# Shaping a nanobody against AmpD

The target is 1,6-anhydro-N-acetylmuramyl-L-alanine amidase AmpD from Citrobacter freundii.

Target sequence: MLLDEGWLAEARRVPSPHYDCRPDDENPSLLVVHNISLPPGEFGGPWIDALFTGTIDPNAHPYFAGIAHLRVSAHCLIRRDGEIVQYVPFDKRAWHAGVSSYQGRERCNDFSIGIELEGTDTLAYTDAQYQQLAAVTNALITRYPAIANNMTGHCNIAPERKTDPGPSFDWARFRALVTPSSHKEMT

Starting nanobody, numbered sequentially along the chain: QVQLVESGGGVVQPGRSLRLSCAASGFPLSFYGMGWYRQAPGKQRELVAYISPGGLLKRYADSVKGRFTISRDNSKNTMYLQMNSLKPEDTAVYYCARRNQFVDEPDYWGQGTQVTVSS

In silico complex, binder last:
Amino acid sequence: MLLDEGWLAEARRVPSPHYDCRPDDENPSLLVVHNISLPPGEFGGPWIDALFTGTIDPNAHPYFAGIAHLRVSAHCLIRRDGEIVQYVPFDKRAWHAGVSSYQGRERCNDFSIGIELEGTDTLAYTDAQYQQLAAVTNALITRYPAIANNMTGHCNIAPERKTDPGPSFDWARFRALVTPSSHKEMT
Amino acid sequence: QVQLVESGGGVVQPGRSLRLSCAASGFPLSFYGMGWYRQAPGKQRELVAYISPGGLLKRYADSVKGRFTISRDNSKNTMYLQMNSLKPEDTAVYYCARRNQFVDEPDYWGQGTQVTVSS
């Protein structure tokens, strides 16, 4: 999986206006895994793209009226079938973490990459989602080596208010897929 | 119309129990994380307990851990707070509140129910 100026070559690009510069153009050093479903518990619709680009119709569903004004985004979404969508280039700051702290450092948006898994706290993520998350993460580690030792969930950086990616996310499985292979010399 | 209506407050002696209910209408409770907050006279409103939309994650203030239990019944659109071993310092107005998955602060509050613990 290749990066081209902060964009994944294999992702569907849906450019979002919901980003800005990282302070001092700092390289990201933290991966934050999230989950999302819009409407809550439903998959497959256009609503996540619409939220992260600021175009969601507040009248399309009762839940949307309360969120349509929000300026939020992630770098990527991985849908249930493994489709990768990218909204923000990785060198830019997406607005995904909210009030947060990681190892004593606040404002995790400044130094992190946010990847959303289409899903819920209780439903198992698909095999395609694990494979694609690992593939994206391995590409990110090649470009931003600090991420190899800094991968966490939204619930860990905002434990008072967030639960995602939930107990349904198998961290051991994910980390095993990201572990570097000793037999490969591919670069 | 979104509504949150608390009930179950009252005056009780120390060591006794109360159960608070929060009846939601105008929205499916299952879409939202829910919280119980309290405000004693002269104090700031504080989070007492939080429960995630599916009910899997529960969080408690240190002052109530082991004594209070938050729960939800999404089929009845109702959230509960079981308050055991009540102490005079639990005296406050108790509020239920809802939170969507993106906003740090609750977007709707109930009117509150008074809990008074005194001998």
């Amino acid at each position: 999986m290749l990066l081209d100026e902060g964009w994944l070559a294999e992702a569907r690009r849906v450019p979002s206006p919901h980003y800005d510069c990282r302070p001092d153009d700092e390289n990201p050093s933290l991966l934050v895994v999230h989950n999302i479903s819009l409407p809550p518990g439903e998959f497959g619709g256009p609503w996540i793209d619409a939220l992260f680009t600021g175009t969601i119709d507040p009248n399309a569903h009762p839940y949307f009226a309360g969120i349509a004004h929000l300026r939020v985004s992630a770098h990527c979404l991985i849908r249930r079938d493994g489709e990768i969508v990218q909204y923000v280039p990785f060198d830019k700051r997406a607005w995904h973490a909210g009030v947060s702290s990681y190892q004593g450092r606040e404002r995790c948006n400044d130094f992190s990459i946010g990847i959303e898994l289409e899903g819920t706290d209780t439903l198992a993520y698909t095999d395609a989602q694990y494979q694609q998350l690992a593939a994206v993460t391995n590409a990110l580690i090649t470009r931003y080596p600090a991420i190899a030792n800094n991968m966490t969930g939204h619930c860990n950086i905002a434990p008072e208010r967030k639960t995602d990616p939930g107990p349904s996310f198998d961290w051991a499985r994910f980390r095993a897929l990201v572990t570097p292979s000793s037999h490969k010399e591919m670069t | 119309q979104v509504q949150l209506v608390e009930s179950g407050g009252g005056v009780v002696q120390p060591g006794r129990s109360l159960r608070l209910s929060c009846a939601a209408s105008g929205f499916p409770l299952s879409f939202y994380g829910m919280g119980w907050y309290r405000q004693a006279p002269g104090k700031q409103r504080e989070l007492v307990a939080y429960i995630s939309p599916g009910g899997l994650l529960k969080r408690y203030a240190d002052s109530v851990k082991g004594r209070f239990t938050i729960s939800r019944d999404n089929s009845k659109n109702t959230m509960y707070l079981q308050m055991n071993s009540l102490k005079p310092e639990d005296t406050a107005v108790y509020y239920c509140a809802r939170r969507n998955q993106f906003v740090d602060e609750p977007d709707y509050w109930g009117q509150g129910t008074q809990v008074t613990v005194s001998s």

All structures and binding outcomes here are computed rather than measured.

## CDR3 and the target's Leu70

The first mutant swaps the nanobody's valine 103 to threonine, and it scores far below the starting design. Val103, in the CDR3 loop, rests against the target's Leu70. Threonine replaces a methyl with a hydroxyl, which may suit that greasy neighbour poorly, but no reliable pose emerges to confirm this. The starting design remains the baseline, the design to beat.

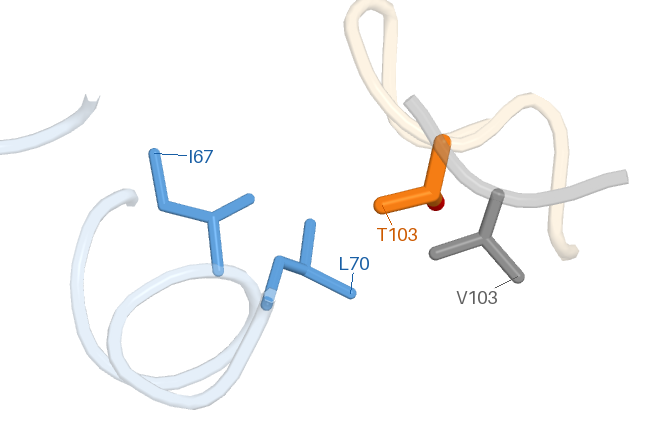
Valine 103 (gray) to threonine (orange), with the target's Ile67 and Leu70 in blue. Throughout, dashed lines are the polar contacts of just the one model drawn; the discussion ignores those that don't recur across predictions.

## Across CDR2 and CDR3

In CDR2, changing leucine 56 to tryptophan makes predicted binding weaker. Leucine touches the target's Pro167, while tryptophan also reaches Thr122, Thr163 and Gly166 and hydrogen-bonds to Asp121. However, CDR3 loses contacts with the target's Tyr63 and Ile67, so the big ring may fit at that loop's expense. Leucine stays.

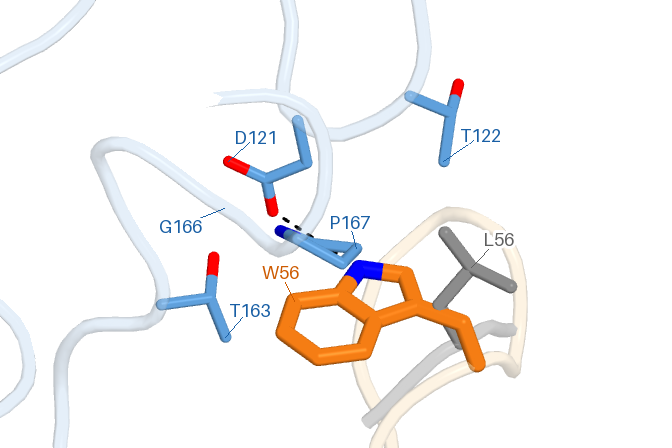
Leucine 56 to tryptophan, with the target's Asp121, Thr122, Thr163 and Pro167.

Glutamine 101 to arginine, in CDR3, scores about level with the baseline. Glutamine's hydrogen bonds to the target's Tyr63 give way to bonds with Asn35 and a salt bridge to Asp164. The new positive charge also sits near the target's Lys162, so gains and penalties may cancel. The swap is dropped.

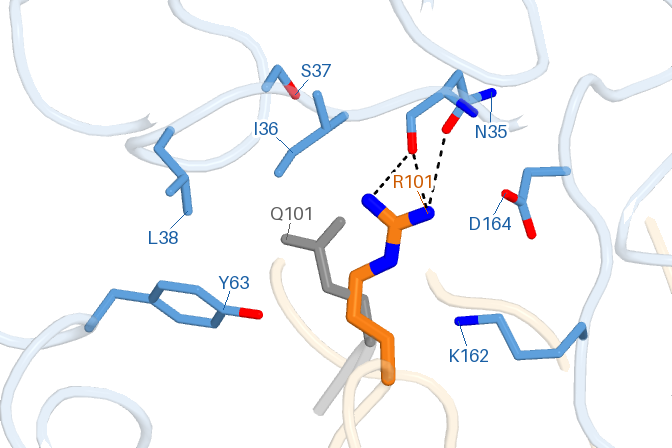
Glutamine 101 to arginine, with the target's Asn35, Tyr63, Lys162 and Asp164.

With valine 103 to tyrosine, predicted binding is essentially unchanged. Tyrosine still leans on the target's Leu70 and adds hydrogen bonds to His69 and the Gly66 backbone. The nanobody's Gln101, though, loses its bonds to the target's Tyr63, possibly offsetting the gain. The baseline keeps valine.

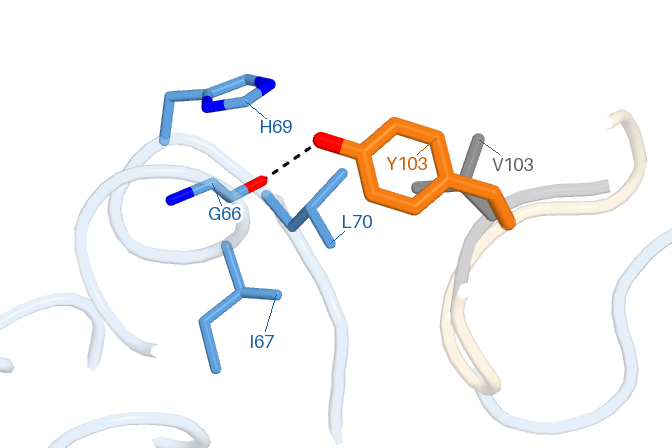
Valine 103 to tyrosine, with the target's Gly66, His69 and Leu70.

Swapping CDR2's leucine 57 to histidine also scores about the same and is not kept. Both side chains lie against the target's Thr163, suggesting that a ring can stand in for leucine here.

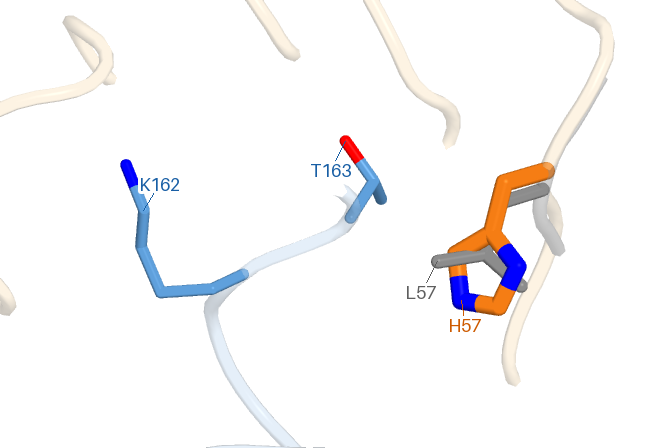
Leucine 57 to histidine, with the target's Lys162 and Thr163.

## Around the target's Pro40 and Asn35

Proline 53 to glutamine, in CDR2, scores above the baseline and is carried forward. Proline has no lasting contact with AmpD, and glutamine only grazes its Pro40, so the contacts explain little. Removing proline's backbone constraint may let the loop settle better.

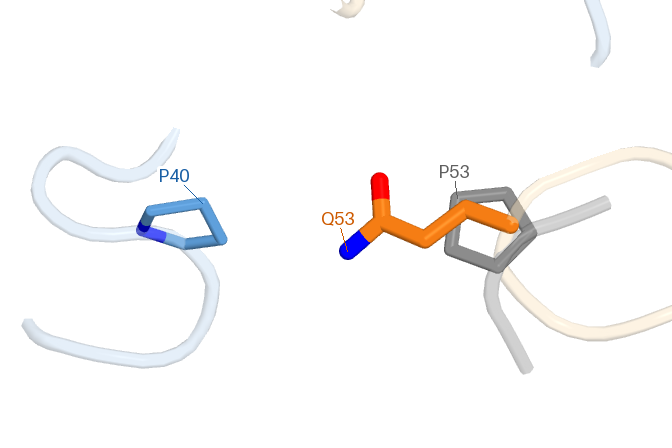
Proline 53 to glutamine, with the target's Pro40.

Taking the new glutamine 53 to methionine leaves predicted binding about where it is, so glutamine stays. Methionine gives up the light touch on the target's Pro40 at no evident cost. That fits the idea that losing proline matters more than which of these residues replaces it.

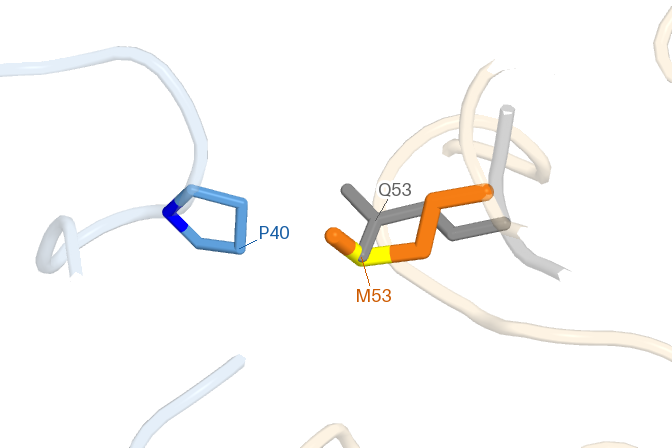
Glutamine 53 to methionine, with the target's Pro40.

Glutamine 101 to tyrosine scores on a par with the baseline and is set aside. Its backbone still bonds to the target's Tyr63 and Lys162, while its side chain trades a bond with Tyr63 for bonds with Asn35. Glutamine, arginine and tyrosine all keep the backbone bond to Lys162, which may explain this position's tolerance.

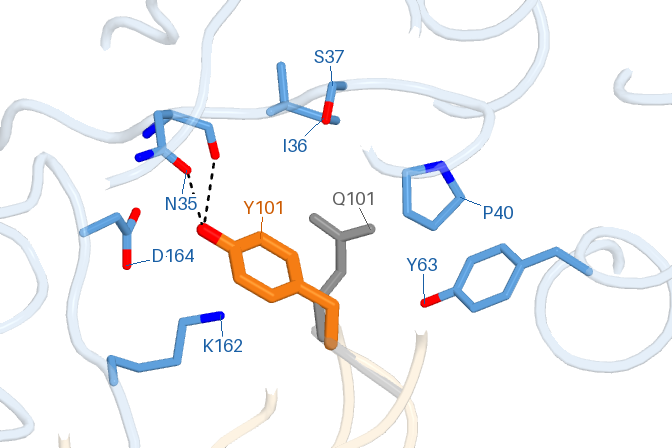
Glutamine 101 to tyrosine, with the target's Asn35, Tyr63 and Lys162.

## CDR2 near the target's Thr122 and Thr163

Predicted binding is weaker after changing leucine 57 to glutamine. Leucine now sits against the target's Arg161 and Thr163, whereas glutamine meets Thr163 and Pro167, and CDR3 loses some contact with the target's Tyr63 and Ile67. Since histidine is tolerated, polarity alone is an unlikely cause; a flexible amide may simply pack less well. Leucine is retained.

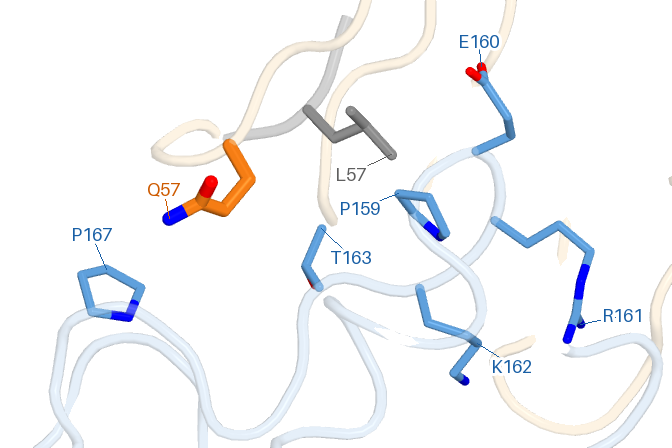
Leucine 57 to glutamine, with the target's Arg161, Thr163 and Pro167.

The serine 52 to aspartate mutant scores above the baseline and replaces it. Serine skims the target's Thr163, and aspartate just brushes Thr122. The benefit may be indirect: the nanobody's Tyr50 now meets the target's Thr163, and its Leu57 reaches the target's Asp121 and Pro167.

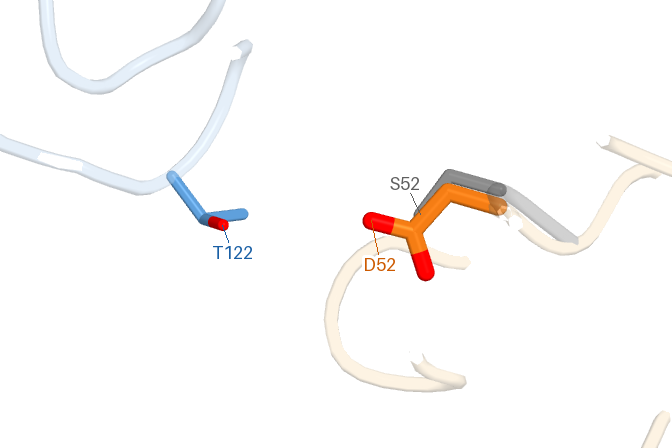
Serine 52 to aspartate, with the target's Thr122 and the old binder overlaid on the new pose.

## CDR3 along the target's Gly66 to Leu70

On this baseline, valine 103 to threonine gives weaker predicted binding and is discarded. Threonine keeps valine's contact with the target's Leu70, but the nanobody shifts, loses some CDR2 packing and brings its Asp52 near the target's like-charged Asp121. A small polar side chain seems a poor fit in both backgrounds.

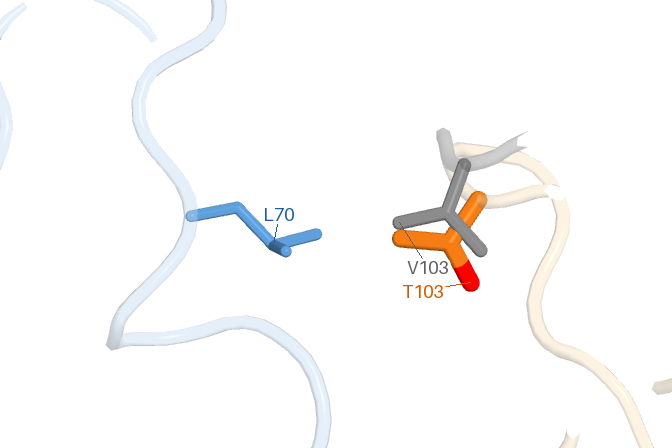
Valine 103 to threonine, with the target's Leu70.

Valine 103 to tyrosine now scores above the baseline and is adopted. As before, tyrosine preserves the contact with the target's Leu70 and bonds to Gly66 and His69, but this time its backbone also bonds to Lys162. The gain comes even though the nanobody's Asp104 loses its salt bridge to the target's Arg161. The same swap was neutral before Gln53 and Asp52 arrived, so one or both may help position CDR3.

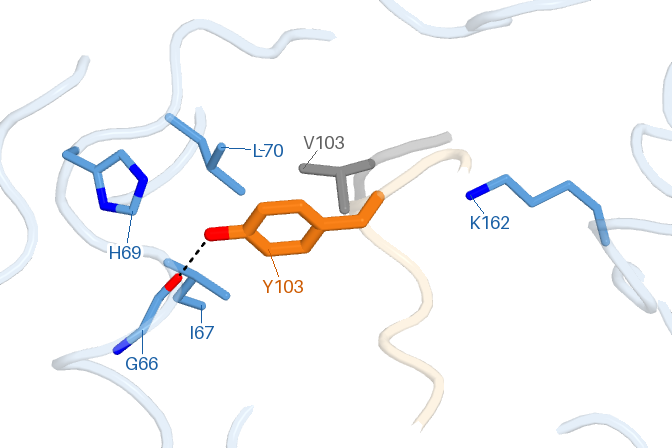
Valine 103 to tyrosine, with the target's Gly66, His69, Leu70 and Lys162.

## The target's loops at Thr122 and Val99

Leucine 56 to asparagine makes little difference to predicted binding, and leucine stays. Either residue rests on the target's Thr122, so this CDR2 contact apparently does not need a hydrophobic side chain.

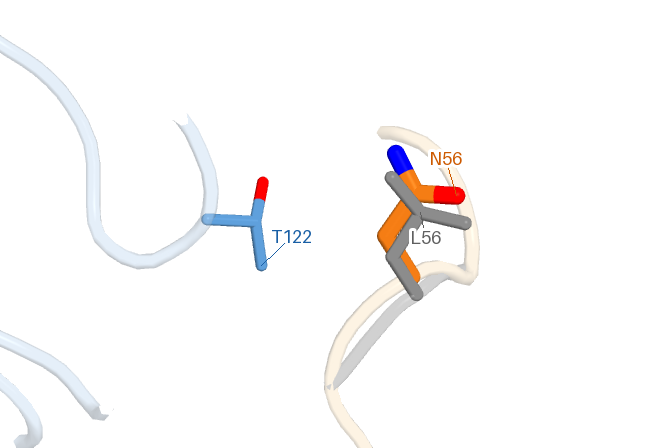
Leucine 56 to asparagine, with the target's Thr122.

Changing CDR3's aspartate 104 to threonine scores far below the baseline. Aspartate lies against the target's Gly98 and Val99 and hydrogen-bonds to the Val99 backbone. Threonine loses these contacts and only grazes Arg161, while the pose moves and CDR2 sheds some packing. Aspartate probably anchors the loop, and it is kept.

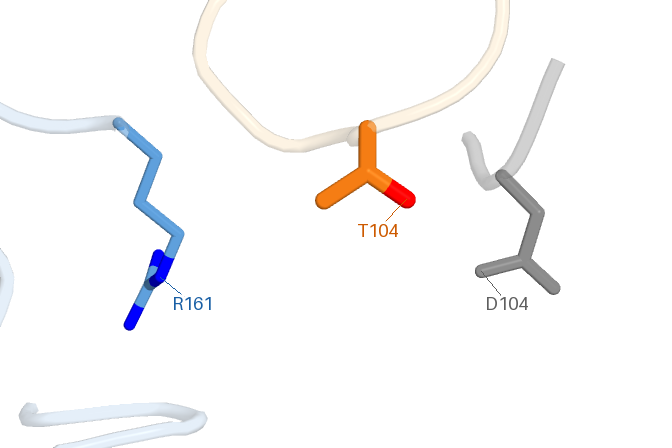
Aspartate 104 to threonine, with the target's Arg161 and the old binder overlaid on the new pose.

## The whole interface

The best design combines serine 52 to aspartate, proline 53 to glutamine and valine 103 to tyrosine. Its predicted binding is far stronger than the starting design's, and its interface is modelled with confidence.

Final sequence: QVQLVESGGGVVQPGRSLRLSCAASGFPLSFYGMGWYRQAPGKQRELVAYIDQGGLLKRYADSVKGRFTISRDNSKNTMYLQMNSLKPEDTAVYYCARRNQFYDEPDYWGQGTQVTVSS

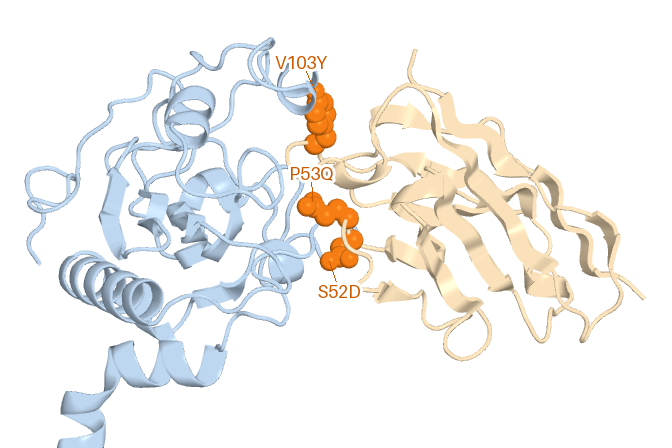
The final complex, with AmpD pale blue, the nanobody pale orange and its changed side chains as orange spheres.

The predictions favor an interface carried by CDR3. Its Phe102, never swapped here, sits among the target's Ile36, Leu38, Leu51, Tyr63 and Ile67, a natural home for a large hydrophobic ring. The nanobody's Phe31, Tyr32 and Asn100 also meet the target's Tyr63, and its Glu105 pairs with the target's Arg161.

With the CDR2 swaps in place, position 103 does best with tyrosine, which both packs and hydrogen-bonds. Position 104 favors aspartate against the target's backbone, while 101 accepts varied side chains. In CDR2, the predictions prefer aspartate at 52 and a flexible residue over proline at 53, with leucine or asparagine at 56 and leucine or histidine at 57. They argue against threonine at 103 or 104, bulky tryptophan at 56 and glutamine at 57.